Nanobody variants against a cyanobacterial OGFr-domain protein

A phenylalanine on a surface loop was the most distinctive residue of this site, which also took in neighbouring helices with both hydrophobic and charged side chains. The target was an opioid growth factor receptor (OGFr) conserved domain-containing protein from Cyanobacteriota, possibly a single domain of it, and the binder was a 117-residue nanobody. Every structure and binding outcome here was predicted by computation, and none was measured.

Target sequence: MNALLSFYRGESANPEGRKLEDIWIWQRDRLENVHNYIQWLFPLPEPSRFNATAPLLDEAVIQAFLSNKELRKRLFRSFKLMLDFYGLQCVTSKELGVQISKAANFTSRKPFWLRPMNHNHLRITRILRSLTLLGLSAYSKAFLTCLQELYQEDPKAIDPKTMEFWTKAV

Starting nanobody: QVQLQESGGGLVEAGGSLRLSCLGSGLTSDLTEMGWFRQAPGKEREFVASISTYRDYTNYADSVKGRFTISRDNAKNTVYLQMSSLKPEDTAVYYCAGALWTFRMVWGQGTQVTVSS

Modelled complex:
């Protein structure tokens, strides 16, 4: 019955008619220019501030993600989509666990998000919080570590207040 | 915590103009977006306009595009709604709203705007 669970299982579209698996194959221009999909990929329990159609993450959905590995795998697939969009990649190994680093396309993707006052910084806050709440906290921590390293390399690209928000989100 | 206080409401004739102000106080650096909603008697609260605190991204409801302008003054922690070409259907209580970095909403107490025909 819950619209978020149905969406994340691939059983239904969101109110804009978009299915999860279709979003996973969107090109970068569509990911940049379309609004509203990010709230469905990375839901949060807070009411949407200025988007009445955004879903709300309730406790039952949180528990479903925490107890269901297939839902977490699908959330991770959404995370990989956004990592690629930012020019980043996730590597998991038995020795080192989860690590996030620059991908081959980082140089071409950097200008679209890693610059001051960019709206993707709010998307990243949402991603970090949602991953933490929904049972992928190791990935959220790895992403924050990567963001901290990027901040150290180019402090002008990321506002100190933004880094504070990202840190608190994990 | 963040508090929002609206001012500038009142009675105005159709075709007239008003400027609403929303003063933020407290931990206003935690706000990521601010905006205005309105509620007419017997109706649901509806979105009017918003502005990002980090960039000059603005958004407007279709019913107010071209007539209303949202702006901000970061030095004063104030967001303004300039309303022009007012119509009787713009009559409502106007609420300032803000979104925190946690995406929680904070609301002002509201200010009455009444547009007479």
């Amino acid at each position: 019955m819950n619209a978020l669970l149905s969406f994340y299982r691939g059983e239904s579209a969101n109110p804009e008619g978009r299915k999860l698996e279709d979003i996973w194959i969107w090109q970068r221009d569509r990911l940049e220019n379309v609004h509203n999909y990010i709230q469905w990929l990375f839901p949060l329990p807070e009411p949407s501030r200025f988007n009445a159609t955004a879903p709300l993450l309730d406790e039952a959905v949180i528990q479903a993600f925490l107890s269901n590995k297939e839902l977490r795998k699908r959330l991770f697939r959404s995370f990989k989509l956004m990592l690629d969009f930012y020019g980043l990649q996730c590597v998991t190994s038995k020795e080192l666990g989860v690590q996030i680093s620059k991908a081959a396309n980082f140089t071409s993707r950097k200008p679209f998000w890693l610059r001051p006052m960019n709206h993707n910084h709010l998307r990243i806050t949402r991603i970090l919080r949602s991953l933490t709440l929904l049972g992928l906290s190791a990935y959220s921590k790895a992403f924050l570590t990567c963001l901290q390293e990027l901040y150290q390399e180019d402090p002008k690209a990321i506002d100190p207040k933004t880094m504070e928000f990202w840190t608190k989100a994990v | 915590q963040v508090q929002l206080q609206e001012s500038g409401g009142g009675l105005v004739e159709a075709g007239g103009s008003l400027r609403l102000s929303c003063l933020g106080s407290g931990l206003t650096s935690d706000l990521t977006e601010m905006g205005w909603f309105r509620q007419a008697p017997g109706k649901e609260r509806e979105f009017v306009a918003s502005i990002s605190t980090y960039r000059d991204y603005t958004n407007y409801a279709d019913s107010v595009k071209g007539r209303f302008t949202i702006s901000r003054d970061n030095a004063k922690n104030t967001v303004y709604l300039q309303m022009s070409s007012l119509k009787p259907e713009d009559t409502a209580v106007y609420y300032c709203a803000g979104a925190l970095w946690t995406f929680r909403m904070v609301w002002g107490q509201g200010t009455q705007v009444t547009v007479s025909s």

Numbering runs sequentially along each chain and follows no antibody scheme. At the start, that phenylalanine, the target's F50, lay among binder residues from the framework and all three CDRs. CDR1 also reached the target's K161, CDR2 lay beside its M117, and CDR3 met its helices. Each variant was made from, and compared with, the best design up to that point, called the working design.

1. T32D changed a CDR1 threonine that packed against the target's L122. Predicted binding moved downward, and the edit was dropped. The aspartate could not be placed reliably against the target. A carboxylate is costly to strip of water, so it was probably a poor neighbour for leucine.

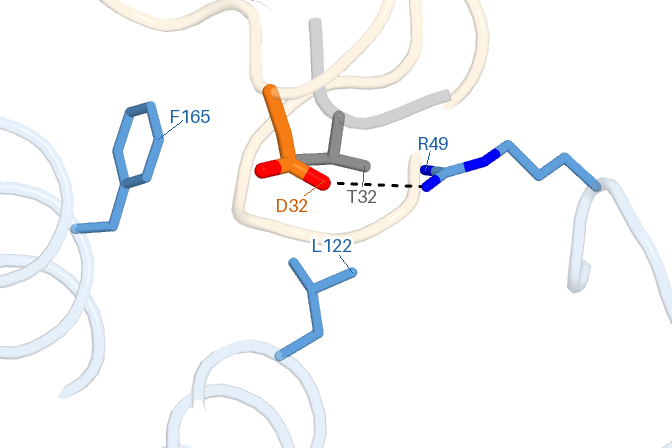
T32D near the target's R49, L122 and F165, with the old side chain in gray, the new one in orange and target residues in blue. Only one of the repeated predictions is pictured each time, with dashes for its possible hydrogen bonds; the description keeps to bonds found in a majority of the models.

2. R104Y replaced a CDR3 arginine that rested against the target's E46. The tyrosine was expected to make binding weaker, so arginine stayed. No dependable model of the complex emerged. A flexible, positive side chain may have suited the acidic neighbour better than a neutral ring, although the original contact was not a salt bridge.

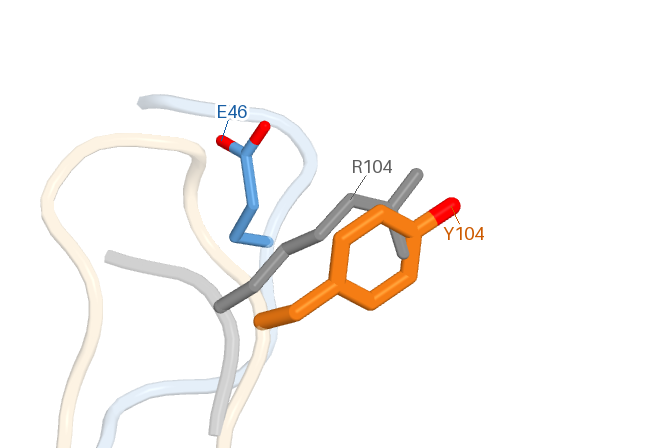
R104Y beside the target's E46.

3. G35Q added a side chain at a CDR1 glycine that only grazed the target's F50. Once it was made, the modelled interaction was undermined, and the edit was set aside. The binding arrangement became uncertain. Glutamine probably intruded on the space that glycine had left for the target's ring.

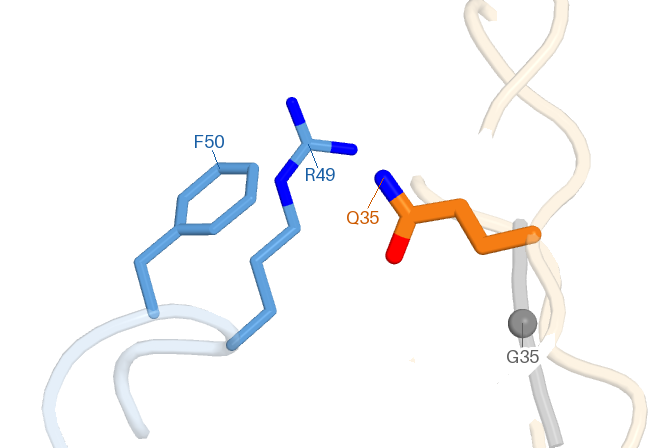
G35Q with the target's R49 and F50.

4. Y54F removed the hydroxyl from a CDR2 tyrosine lying against the target's M117 and F165. This made essentially no difference to predicted complex formation, and the working design kept tyrosine. Phenylalanine still touched M117 but traded F165 for H119, while the binder's R55 gained a hydrogen bond to H119. The hydroxyl seemed dispensable in this setting, or the new contacts made up for it.

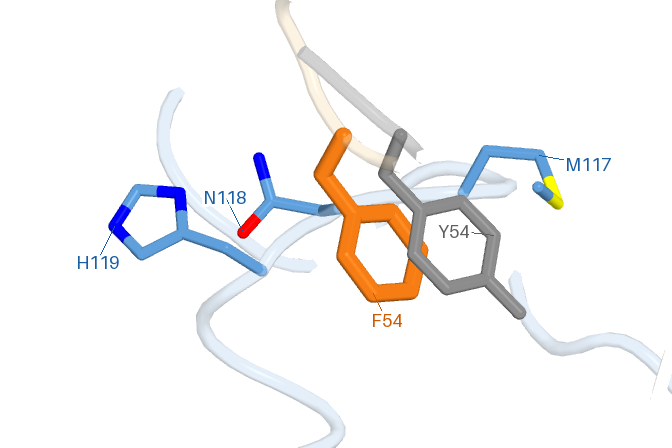
Y54F near the target's M117, N118 and H119.

5. Y57M replaced a CDR2 tyrosine that had no consistent contact with the target. The computed change in binding was an increase, and this variant became the working design. Methionine packed against the target's H119, perhaps because its flexible chain could settle on the histidine ring where the stiffer tyrosine could not. The binder's Y54 also had a different set of neighbours in this model.

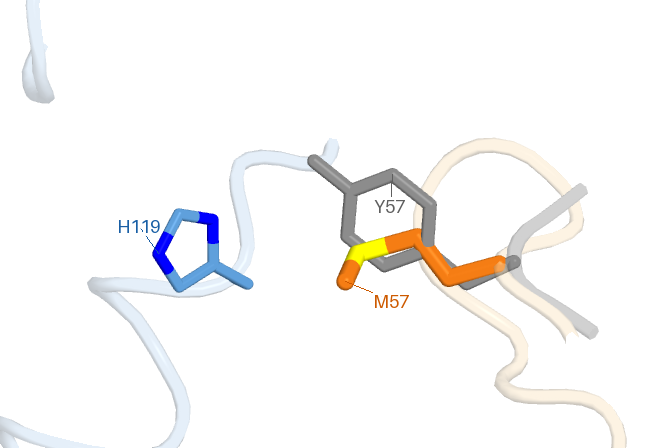
Y57M beside the target's H119.

6. Y54S shortened that tyrosine, which now packed among the target's M117, N118, H119, H121 and L122 and formed a hydrogen bond with T162. Predicted binding turned sharply downward, and the edit was discarded. The variant had no well-defined position on the target. Serine kept a hydroxyl but lacked the ring's reach and surface. Together with Y54F on the earlier background, this suggested that the ring mattered more than the hydroxyl.

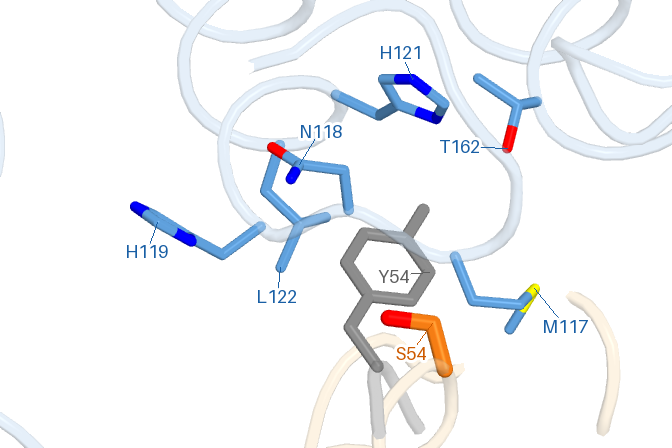
Y54S among the target's M117, N118, H119, H121, L122 and T162.

7. T102K changed a CDR3 threonine whose backbone formed a hydrogen bond with the target's R129. Lysine was expected to make binding much weaker and was not adopted. The complex could no longer be modelled with confidence. A backbone bond can in principle survive a change of side chain, so the likelier trouble was a long, positive group near the target's R129 and K168.

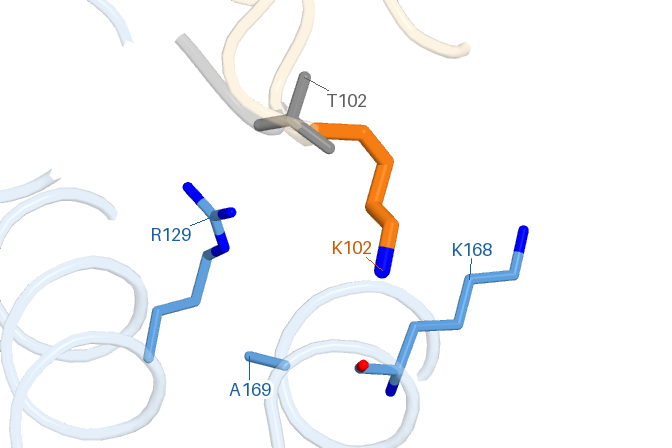
T102K with the target's R129, K168 and A169.

8. M105Y replaced a CDR3 methionine packed against the target's R49 and F50. With this edit, the predicted interaction was severely undermined, so methionine was retained. No trustworthy arrangement was found for the variant. Methionine can bend around its neighbours, whereas a broad, rigid ring probably could not fit the same space beside the target loop.

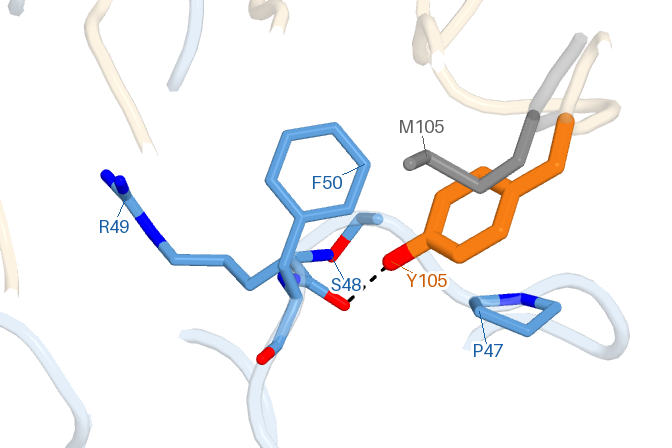
M105Y beside the target's P47, S48, R49 and F50.

9. Y54V put a branched aliphatic residue in place of the CDR2 tyrosine, which touched the target's M117, N118, H119, H121, L122 and T162. The consequence for predicted complex formation was a loss, though a smaller one than with serine, and tyrosine stayed. Valine only brushed M117, and the binder's framework residue W107 lost its contact with the target's R49. Hydrophobicity alone apparently could not substitute for an aromatic side chain's reach.

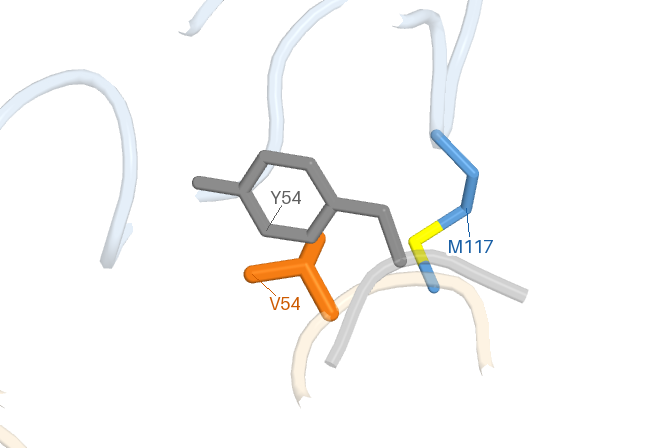
Y54V near the target's M117.

10. E33A trimmed a CDR1 glutamate that packed against the target's F50. Computed binding showed a large decrease, and the edit was rejected. The variant's placement was unreliable. Alanine may have left a gap beside the ring. The glutamate had also formed a salt bridge with the target's R49 in the starting design, but that was not evident in the working design, so the role of its charge was unclear.

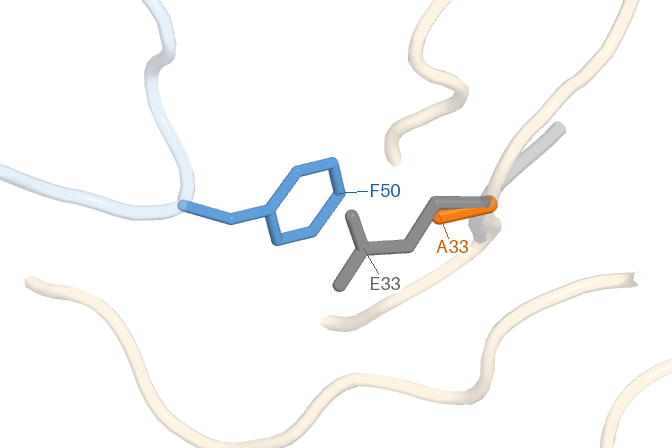
E33A beside the target's F50.

11. D30M replaced a CDR1 aspartate that formed a salt bridge with the target's K161 while sitting close to the like-charged E164. Predicted binding went steeply downward, and aspartate was kept. No convincing complex was obtained. Methionine could not pair with the lysine, and that loss probably outweighed any relief from repulsion by the glutamate.

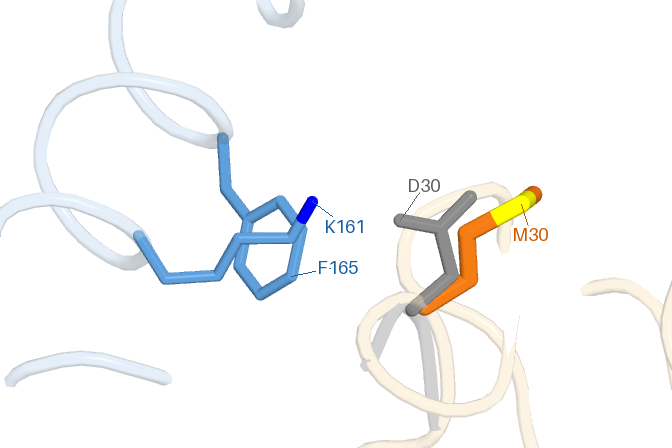
D30M near the target's K161 and F165.

12. A97Y enlarged an alanine at the base of CDR3 that lightly touched the target's F50. Adding the ring was expected to make binding far weaker, and it was not carried forward. The model gave no reliable contacts for the tyrosine. As with G35Q, a larger side chain probably crowded the place where F50 sat.

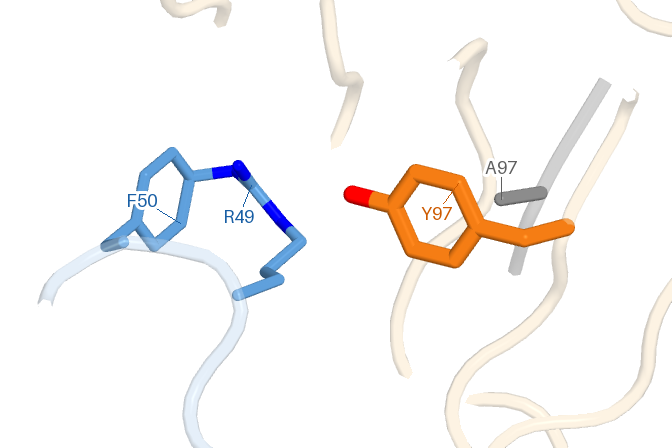
A97Y with the target's R49 and F50.

13. D30G removed the side chain of the CDR1 aspartate that paired with the target's K161 near E164. Once glycine was in place, the computed interaction was badly undermined, and the working design stood. The binding geometry was again uncertain. Glycine might have loosened the loop, but the similar result with the much larger methionine pointed to the missing salt bridge as the common cause.

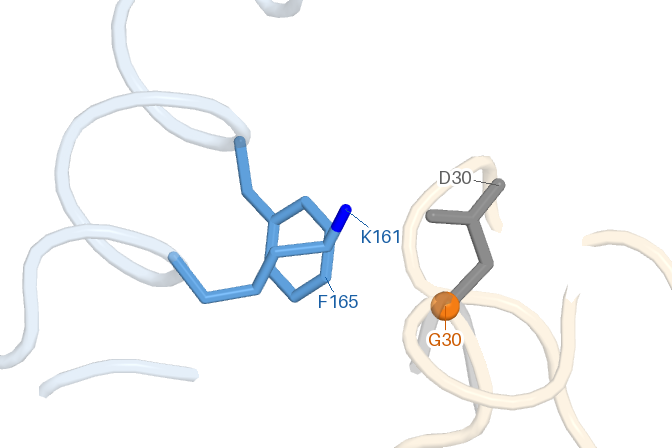
D30G near the target's K161 and F165.

14. R55A shortened a CDR2 arginine that lay against the target's M117. The consequence for predicted complex formation was a large gain, and this variant became the working design. Alanine packed against the target's H119. The binder's Y54 left M117 and L122 and took up contacts with D159 and K161, and its S29 also packed against K161. Removing the long side chain may have let CDR2 settle more comfortably. Losing the charge might have helped too, since the arginine had been close to the target's R115 in the starting design, but this variant could not separate size from charge.

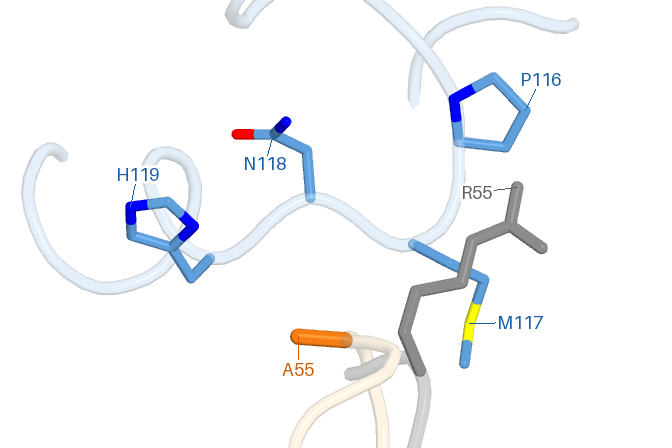
R55A beside the target's P116, M117, N118 and H119.

15. G98A added a methyl group to a CDR3 glycine in faint contact with the target's F50. The predicted change in binding was a large decrease, so glycine remained. The variant could not be positioned with any certainty. Either there was no room for even a methyl beside F50, or the loop needed a backbone shape that glycine adopts more easily.

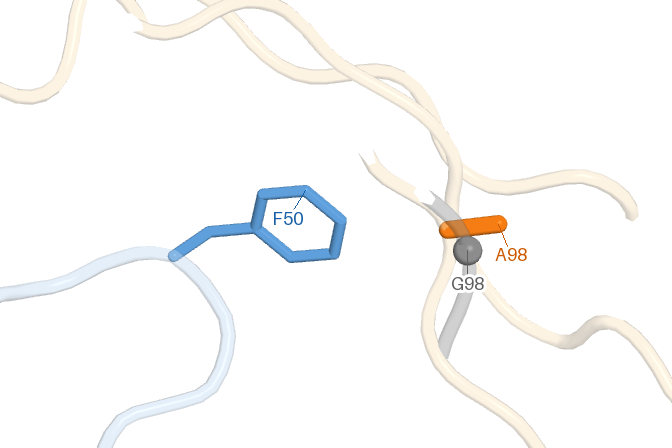
G98A beside the target's F50.

16. F103S replaced a CDR3 phenylalanine packed against the target's L44, L122 and R126. Predicted binding moved in neither direction to any clear degree, and phenylalanine was left in place. Serine touched the target's P47 and S48 instead, while the binder's W101 gained packing against R129. These new contacts may have offset the loss of the ring, which had looked well engaged yet proved replaceable in the model.

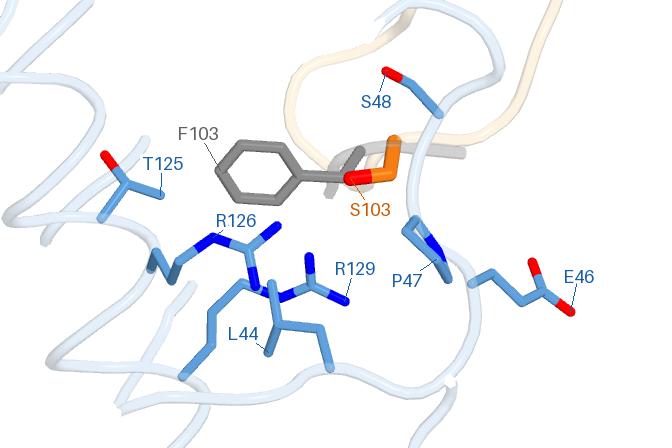
F103S with the target's L44, E46, P47, S48, T125, R126 and R129.

17. E33S put a small polar residue in place of the CDR1 glutamate resting on the target's F50. Serine was expected to make binding much weaker and was not kept. As with alanine, no credible complex resulted. A hydroxyl was evidently not enough, which suggested a need for glutamate's length, its charge or both.

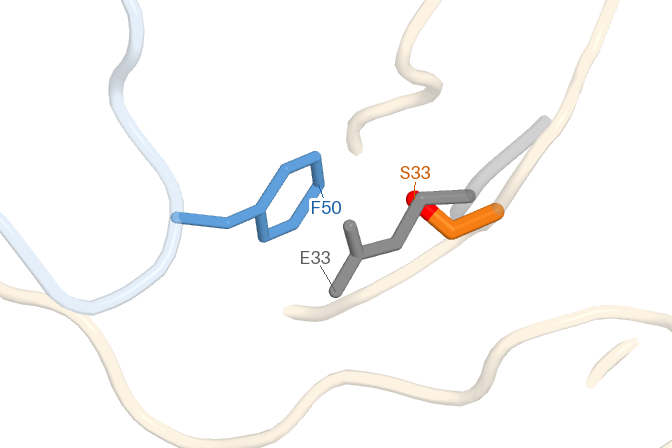
E33S beside the target's F50.

18. M57T exchanged the CDR2 methionine lying on the target's H119 for threonine. With this edit, the modelled interaction was preserved at about the level of the working design, which went unchanged. Threonine made no lasting contact with the target. The contacts did not fully explain this, given the earlier benefit of Y57M. That benefit may have come partly from removing tyrosine, or the binder's A55 may by now have covered H119 well enough.

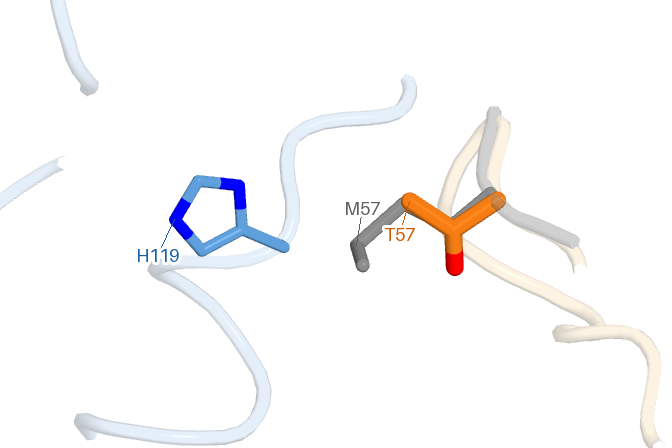
M57T near the target's H119.

The best design overall was variant 14, carrying R55A+Y57M. It had a confidently modelled interface and was predicted to bind far better than the starting nanobody.

Final nanobody: QVQLQESGGGLVEAGGSLRLSCLGSGLTSDLTEMGWFRQAPGKEREFVASISTYADMTNYADSVKGRFTISRDNAKNTVYLQMSSLKPEDTAVYYCAGALWTFRMVWGQGTQVTVSS

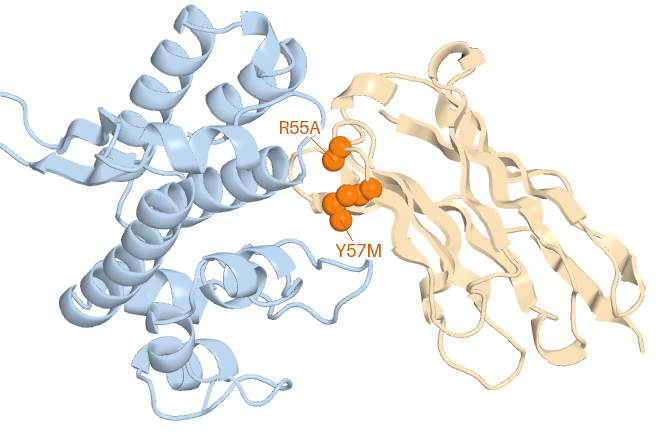
The whole final complex, with the target in pale blue, the binder in pale orange and the R55A+Y57M side chains as orange spheres.

Against this target, the predictions favored a close-fitting cradle for its F50. In the final design, the binder's E33, F37, F47, S50, A99 and M105 surrounded that ring, with F37, M105 and W107 against the adjacent R49. The preferred residues were glutamate at 33, flexible methionine at 105 and the small G35, A97 and G98. Enlarging any of those last three, or shortening E33, lowered predicted binding.

Along the helices, the models favored an acidic side chain at binder position 30 to pair with the target's K161, and threonine over aspartate at 32, beside L122 and F165. They disfavored lysine at 102, whose backbone bonded to the target's R129, and tyrosine in place of R104. The binder's W101 lay on F165, K168 and A169 but was never varied, while position 103 tolerated serine.

In CDR2, the predictions favored an aromatic ring at 54, which ended up against the target's D159, K161 and F165, and a small, neutral residue at 55 beside H119. The backbone of the binder's D56 formed a hydrogen bond with that of the target's M117. At 57, methionine was preferred to tyrosine, and threonine did about as well once A55 was present. The main things to avoid were added bulk around the target's F50, loss of the acidic partner for its K161, and long, positive side chains at binder positions 55 and 102.